# Editing a minibinder against a flavin reductase family protein

The target is a flavin reductase family protein from a Syntrophomonadaceae bacterium.

Target sequence: MLEQLPRGAFLSVRAGDKINTMTIGWGAIGCIWFKPVLMVMVRYSRFTYELMEQASEFSVCVPMDNSFKKELGIAGTKSGRDIDKFEELNLTIGPGQATDAPVIDGCGLVYECRTVFRQEMNPEYLDPAIKAKYYADDNYHVLYFGEIVASYKNK

Starting binder: QEESEPELQFQLSQLLMEMKKNGVEDEDDEFFVVFLFPSDSDSEKDKRMLRSLIQKARDKLRRQRERQQ

Predicted complex (target, then binder):
């Protein structure tokens, strides 16, 4: 039952001299605080978490075809602590239109976000079945709520 | 029925940005939760919900313009 490789998007972030990307499969888009908001989730174990805690901006790049299918698979499984994911995956990045977040060239839809709120999960409030299925190793997500400050199709 | 779920999500994002730019505030605070890259998605149910939200956003922008005339 591997008929669909992970669909997803690239979450990319810069903190000082460090940049990273990872695959995300979950998130939400909506209107909160009268702002267009994109919520993303990052596990504590990921290098991206460390950068997200320092950064105020991030990007989400959504491939609209299968041209990044392999890269999404690898970026979702390998740690950016030990490798330069952009070089290893041959991903070209450029500057954002409205933020300093790295943006992956040629990658479909782009959301540039400014973090307005973050929330650690309290395990006591998780449904026991969800906790057992996704968090048996205590590797919870942190929720990041970003105001969408630019959204566009990548050239 | 020809638009993908990611395309509808993108359209919604653009309308929400336009609402902010034009000062459209909805006193009935609705939280829109649409899973961006779901493991089981492209269902017609999710697309119907997105189209409904898109139409709500368009109607709010239209009413705002009419009130400013």
């Amino acid at each position: 039952m591997l008929e669909q490789l992970p669909r997803g998007a690239f979450l990319s972030v810069r903190a000082g001299d460090k940049i990273n990307t990872m695959t995300i499969g979950w998130g939400a888009i909506g209107c909160i605080w009268f702002k267009p908001v994109l919520m993303v989730m990052v596990r504590y174990s990921r290098f991206t978490y460390e950068l997200m805690e320092q950064a105020s901006e991030f990007s989400v790049c959504v491939p609209m075809d299968n041209s990044f299918k392999k890269e999404l698979g690898i970026a979702g499984t390998k740690s950016g602590r030990d490798i330069d994911k952009f070089e290893e995956l041959n991903l070209t990045i450029g500057p954002g239109q409205a933020t300093d977040a790295p943006v992956i060239d040629g990658c479909g839809l782009v959301y540039e976000c400014r973090t307005v709120f973050r929330q650690e999960m309290n395990p006591e409030y998780l449904d026991p079945a969800i906790k057992a299925k996704y968090y048996a190793d205590d590797n919870y997500h942190v929720l990041y709520f970003g105001e969408i400050v630019a959204s566009y199709k990548n050239k | 029925q020809e638009e993908s779920e990611p395309e509808l999500q993108f359209q919604l994002s653009q309308l929400l940005m336009e609402m902010k730019k034009n000062g459209v505030e909805d006193e009935d605070d609705e939280f829109f939760v649409v899973f961006l890259f779901p493991s089981d998605s492209d269902s017609e149910k999710d697309k119907r919900m997105l189209r409904s939200l898109i139409q709500k956003a368009r109607d709010k922008l239209r009413r705002q313009r009419e009130r400013q005339q």

All structures and changes in binding described here are predicted, not measured.

## 1. P6→Q

With the starting binder as the reference, which way does P6→Q shift affinity?

Result: Neither way; predicted affinity is about the same. In the binder's first helix, glutamine keeps proline's contact with target M64 and adds V62. Contacts along the binder's strand also shift, to no net benefit, so proline stays.

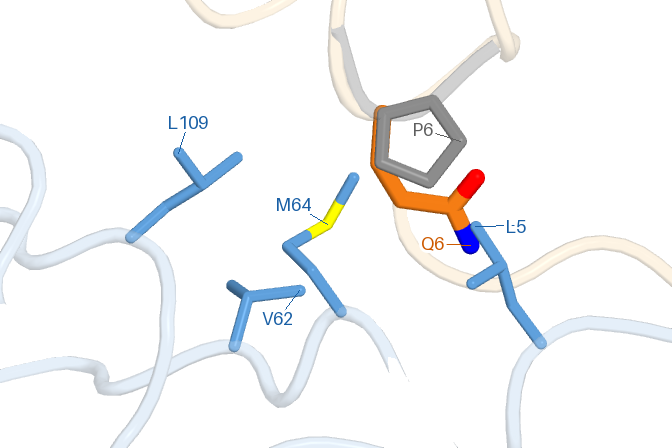
P6→Q near target V62 and M64, with the old side chain gray, the new one orange and target residues blue. Throughout, dashed lines are the polar contacts of just the one model drawn; the text counts only contacts that most of the models share.

## 2. L36→R

Suppose L36→R is introduced into the binder's strand. What happens to binding?

Result: It is predicted to improve, and this variant becomes the reference. Leucine lies against target G27, A28, I29 and L38, with a backbone hydrogen bond to G27, whereas arginine rests on target W26. Binder F31 gains target G30, and binder F32 gains target A28 and V37, so the benefit may come from the whole strand settling differently.

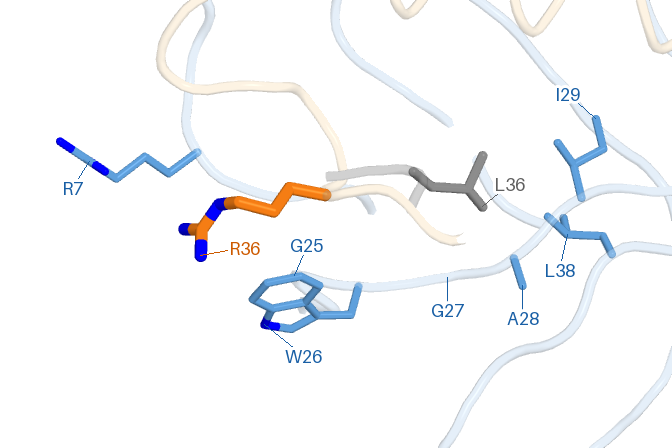
L36→R with target W26, G27, A28, I29 and L38.

## 3. D29→G

I need a binder at least as good as the reference. Does D29→G clear that bar?

Result: No, its predicted binding falls short, and the edit is dropped. The loop aspartate only grazes target C31, yet with glycine the binder cannot be placed reliably. The contacts do not explain this; added backbone flexibility is one possibility.

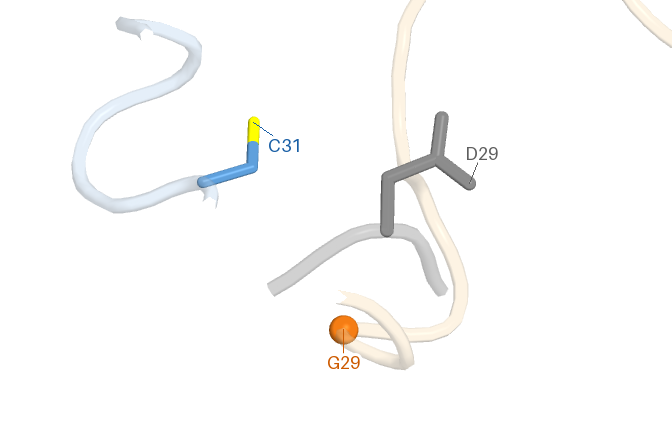
D29→G beside target C31.

## 4. R36→E

In which direction does R36→E move affinity?

Result: In neither; modelled affinity holds, and arginine stays. Glutamate also lies on target W26, although binder F32 loses target V37 and binder F37 loses its backbone hydrogen bond to target G8. Tolerance of the reversed charge suggests that arginine's positive charge is not what helps.

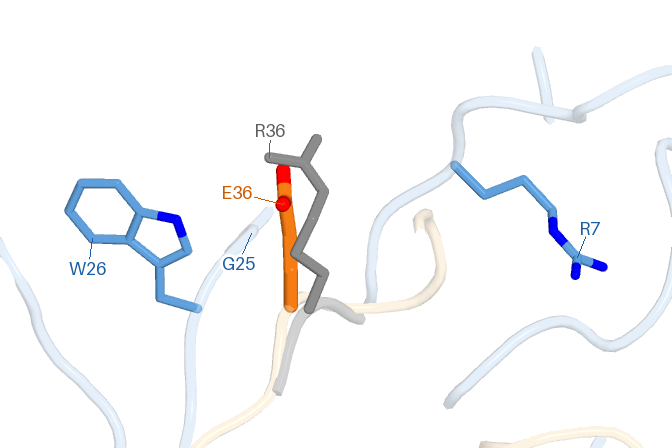
R36→E with target R7, G25 and W26.

## 5. S41→T

What happens to binding if the binder carries S41→T?

Result: Little change is expected, and serine stays. Neither residue makes lasting contact with the target from this loop, so the extra methyl group probably has nothing to engage.

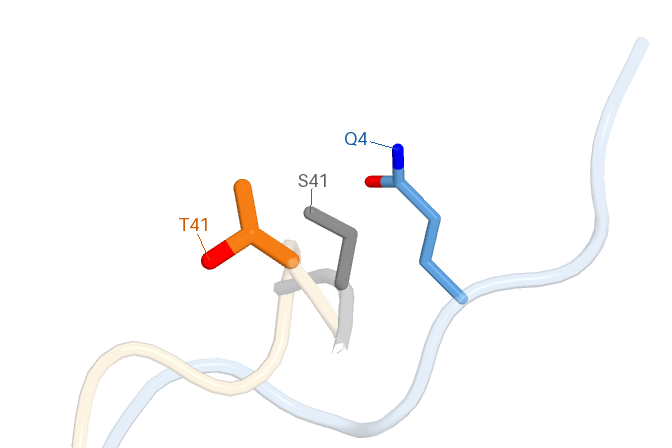
S41→T with target Q4.

## 6. R36→F

Is the R36→F variant at least as good as the reference?

Result: Yes, it matches it in predicted binding, without replacing it. Phenylalanine takes over arginine's contact with target W26, while binder F37 loses its own contact with that tryptophan. An aromatic ring at this strand position apparently offers no net advantage.

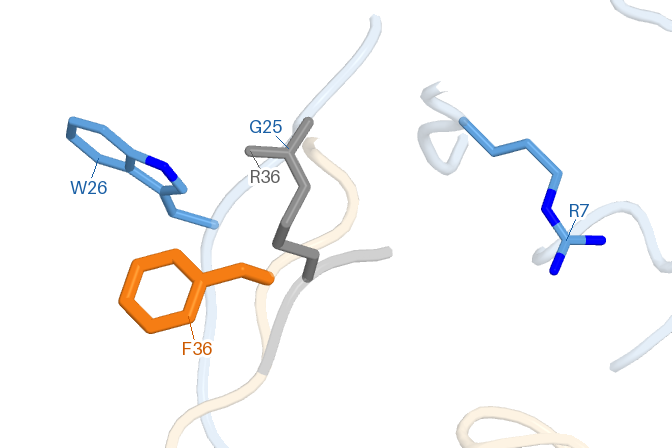
R36→F with target R7, G25 and W26.

## 7. F32→Y/D40→I

Which way does F32→Y/D40→I shift affinity?

Result: Downward; affinity is predicted to drop, and neither edit is kept. On the strand, phenylalanine contacts target A28, G30, I32, V37, M39 and F145, but tyrosine only brushes G30 and C31. Its hydroxyl may suit that nonpolar patch poorly. In the loop, isoleucine trades aspartate's salt bridge with target R7 for packing and a backbone hydrogen bond. Binder F37 also loses its backbone bond to target G8. Either edit could be responsible.

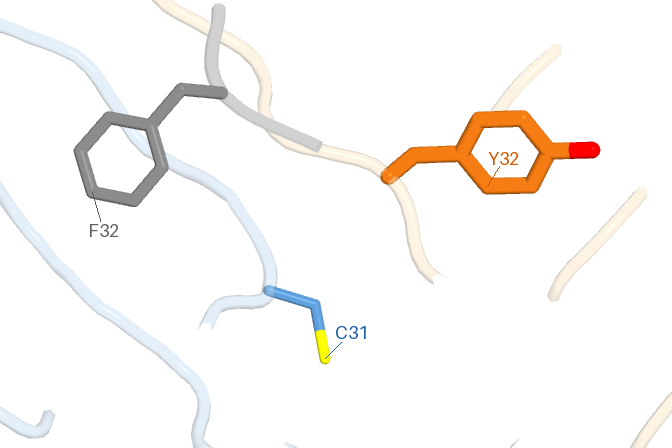
F32→Y near target C31, with the old binder laid onto the new pose.

## 8. S4→T

Suppose the binder takes S4→T. How does binding respond?

Result: It is predicted to change very little, so serine stays. Both residues merely skim target M64 from the opening loop, which seems too peripheral for so small an edit to matter.

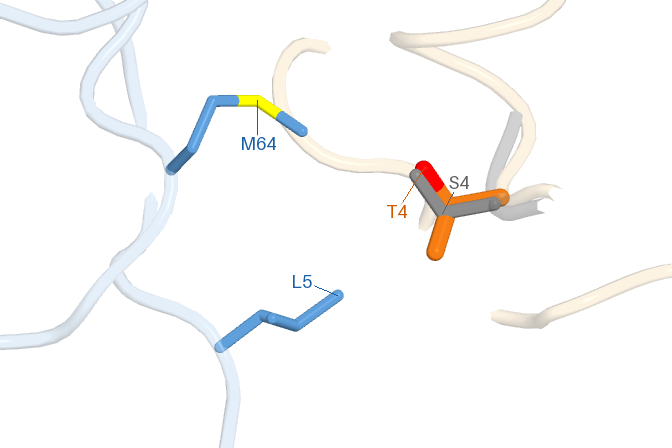
S4→T near target L5 and M64.

## 9. S13→R

I need to match or beat the reference. Does S13→R qualify?

Result: No, its predicted binding falls far short, and serine is retained. This helix serine sits against target Y111 and hydrogen-bonds to target S151. With arginine, no dependable bound arrangement emerges, probably because a long, charged side chain cannot fit where the helix approaches so closely.

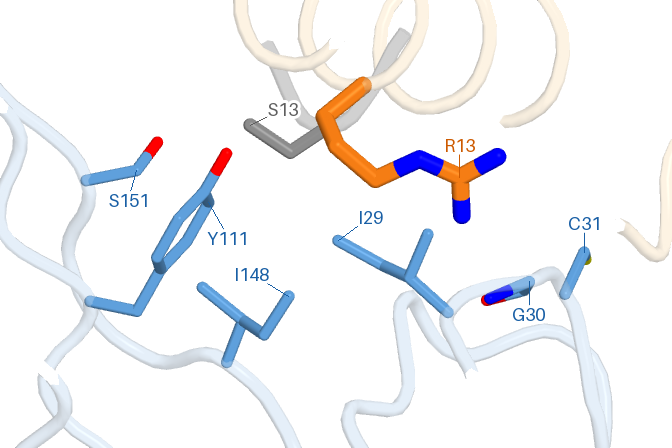
S13→R among target I29, Y111, I148 and S151.

## 10. S13→A/F32→E

Where does S13→A/F32→E send affinity?

Result: Downward in the prediction, so both edits are discarded. Alanine still touches target Y111 but cannot make serine's hydrogen bond to target S151. Glutamate gives up phenylalanine's nonpolar patch and scarcely reaches target G30, and binder F37 loses its backbone bond to target G8. A charge is plausibly unwelcome in that patch, but the two edits' effects cannot be separated.

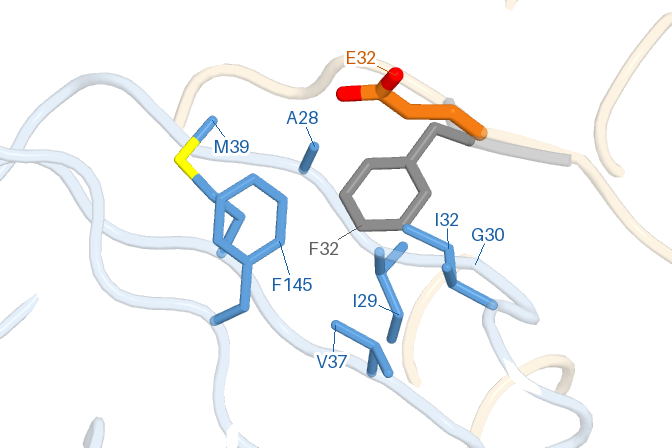
F32→E with target A28, G30, I32, V37, M39 and F145.

## 11. Q14→L

If Q14→L is introduced into the first helix, what becomes of binding?

Result: It is expected to stay much the same, and glutamine remains. Leucine replaces a hydrogen bond to target S151 with packing against the same residue, suggesting that this bond is dispensable.

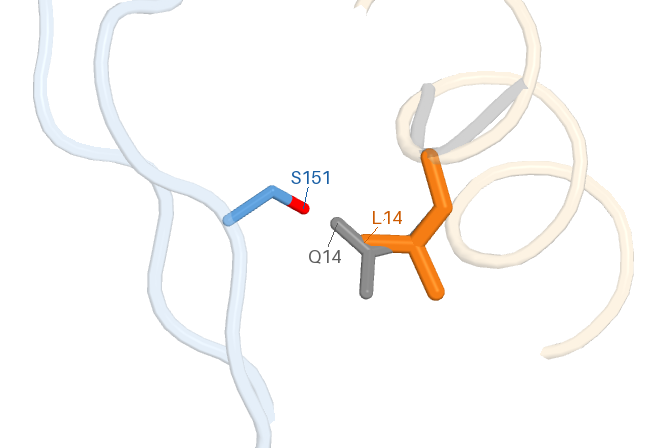
Q14→L beside target S151.

## 12. Q9→V/P38→G

Does Q9→V/P38→G meet the standard set by the reference?

Result: Yes, it surpasses it in predicted binding and becomes the reference. In the helix, glutamine only grazes target I29 and Y111, whereas valine settles against I29, a natural nonpolar pairing. In the loop after the strand, glycine gives up proline's packing on target P6, R7 and G8, leaving faint contact. Better helix packing, a freer loop or both could account for the gain.

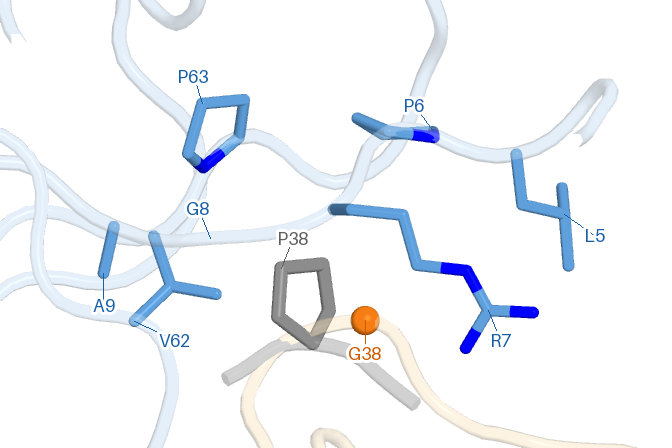
P38→G near target L5, P6, R7 and G8.

## 13. L16→W

In which direction does L16→W shift affinity?

Result: Downward; computed affinity drops, and leucine stays. From the helix, leucine touches target P36, and tryptophan additionally reaches I29, G30 and C31. However, binder S13, K20 and F31 lose their packing on target Y111, P36 and G30, respectively. The bulky ring may wedge its neighbors away from the target.

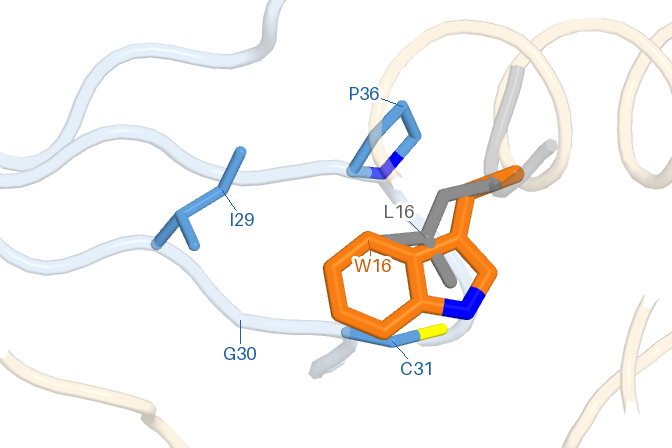
L16→W with target I29, G30, C31 and P36.

## 14. F32→L

Suppose F32→L is made in the strand. What happens to binding?

Result: It is predicted to improve, making this variant the reference. Leucine keeps phenylalanine's contacts with target A28, I29 and I32 but lets go of G30, M39 and F145. The contacts alone do not explain the gain; a smaller, still nonpolar side chain may let the strand lie more comfortably.

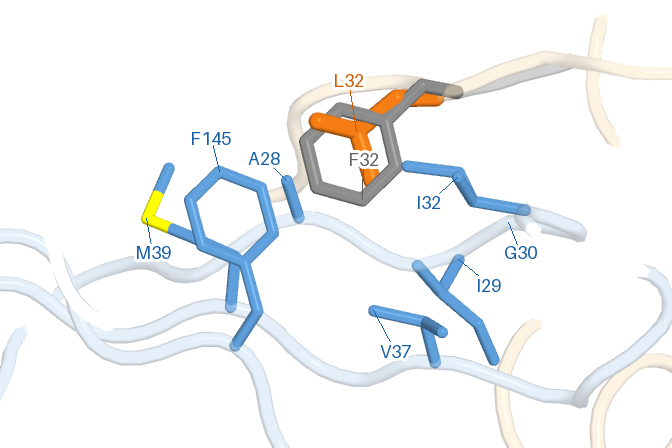
F32→L with target A28, I29, I32, M39 and F145.

## 15. P6→D

I need a binder no weaker than the reference. Does P6→D deliver?

Result: Yes, it is predicted to bind better, and it becomes the reference. Aspartate adds target V62 to proline's contact with M64. Binder M17 gains target I148, binder R36 gains target P6, and binder G38 forms a backbone hydrogen bond with target R7. Glutamine also reaches V62 in the starting binder, without benefit, so that contact is an unlikely sole cause. Aspartate's charge may suit the start of the helix.

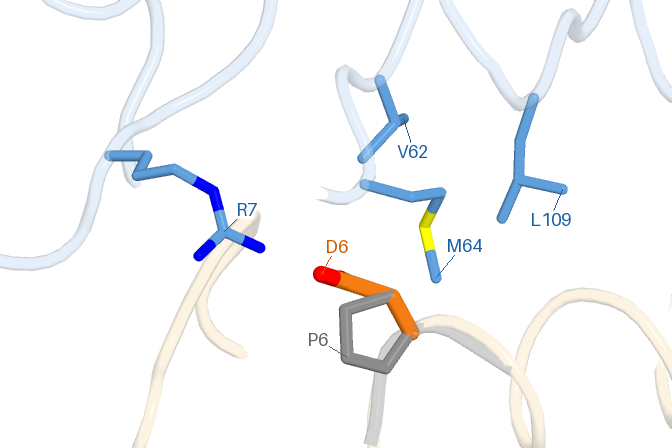
P6→D with target R7, V62, M64 and L109.

## 16. E30→N

Which way does E30→N move affinity?

Result: Neither way; predicted affinity is essentially unchanged, and glutamate stays. Both loop residues lightly touch target C31 and W33, and asparagine also brushes I32, so the charge seems unimportant. Binder D6 loses target V62 at no evident cost.

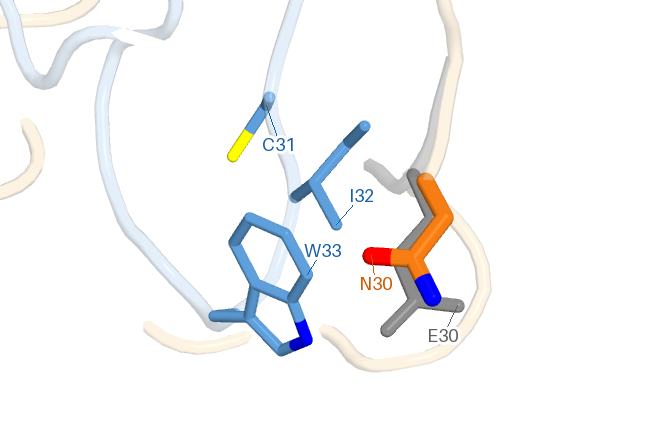
E30→N near target C31, I32 and W33.

## 17. R36→P

What happens to binding if R36→P is introduced?

Result: Little change is predicted, and arginine stays. Proline keeps the contacts with target P6 and W26, while binder E7 gains a salt bridge with target K153 and binder D6 loses target V62. This strand position appears to accept very different side chains that rest on W26.

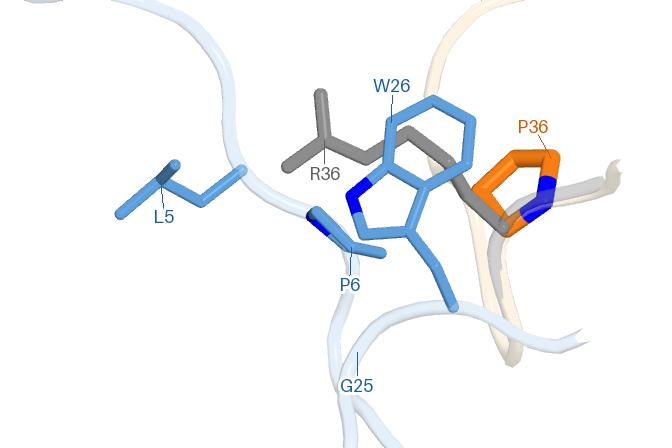
R36→P with target P6, G25 and W26.

## Which design comes out best?

The best design carries P6→D/Q9→V/F32→L/L36→R/P38→G. It is predicted to bind far better than the starting binder, and its interface is modelled with confidence.

Final binder: QEESEDELVFQLSQLLMEMKKNGVEDEDDEFLVVFRFGSDSDSEKDKRMLRSLIQKARDKLRRQRERQQ

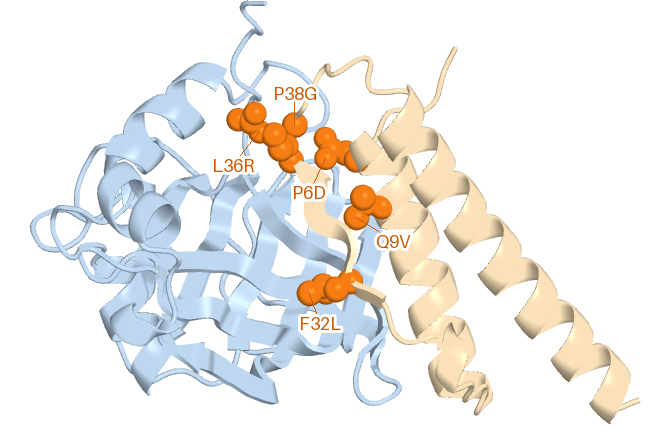
The final complex, with the target pale blue, the binder pale orange and side chains that differ from the start as orange spheres.

## What does this target want from a binder?

The predictions favor a binder strand that pairs, backbone to backbone, with target G27, I29 and C31, followed by a loop bonding to target R7, G8 and G25. Binder F31, F35 and F37 add aromatic packing here, though none is varied. Position 32 does best with the nonpolar leucine. At position 36, arginine beats leucine, but glutamate, phenylalanine and proline do about as well as arginine, all lying against target W26.

On the binder's helix, the predictions favor aspartate at 6, a small serine at 13 facing target Y111 and S151, and leucine at 16. Valine at 9 and the loop glycine at 38 are supported only as a pair. Binder F10 and M17 supply nonpolar packing, and binder K20 forms a salt bridge with target E147, although no variant tests these roles.

The predictions argue against bulky replacements at binder positions 13 and 16, and against glycine at 29. Polar or charged groups at 32 also look unfavorable, with less certainty because they appear only alongside other edits.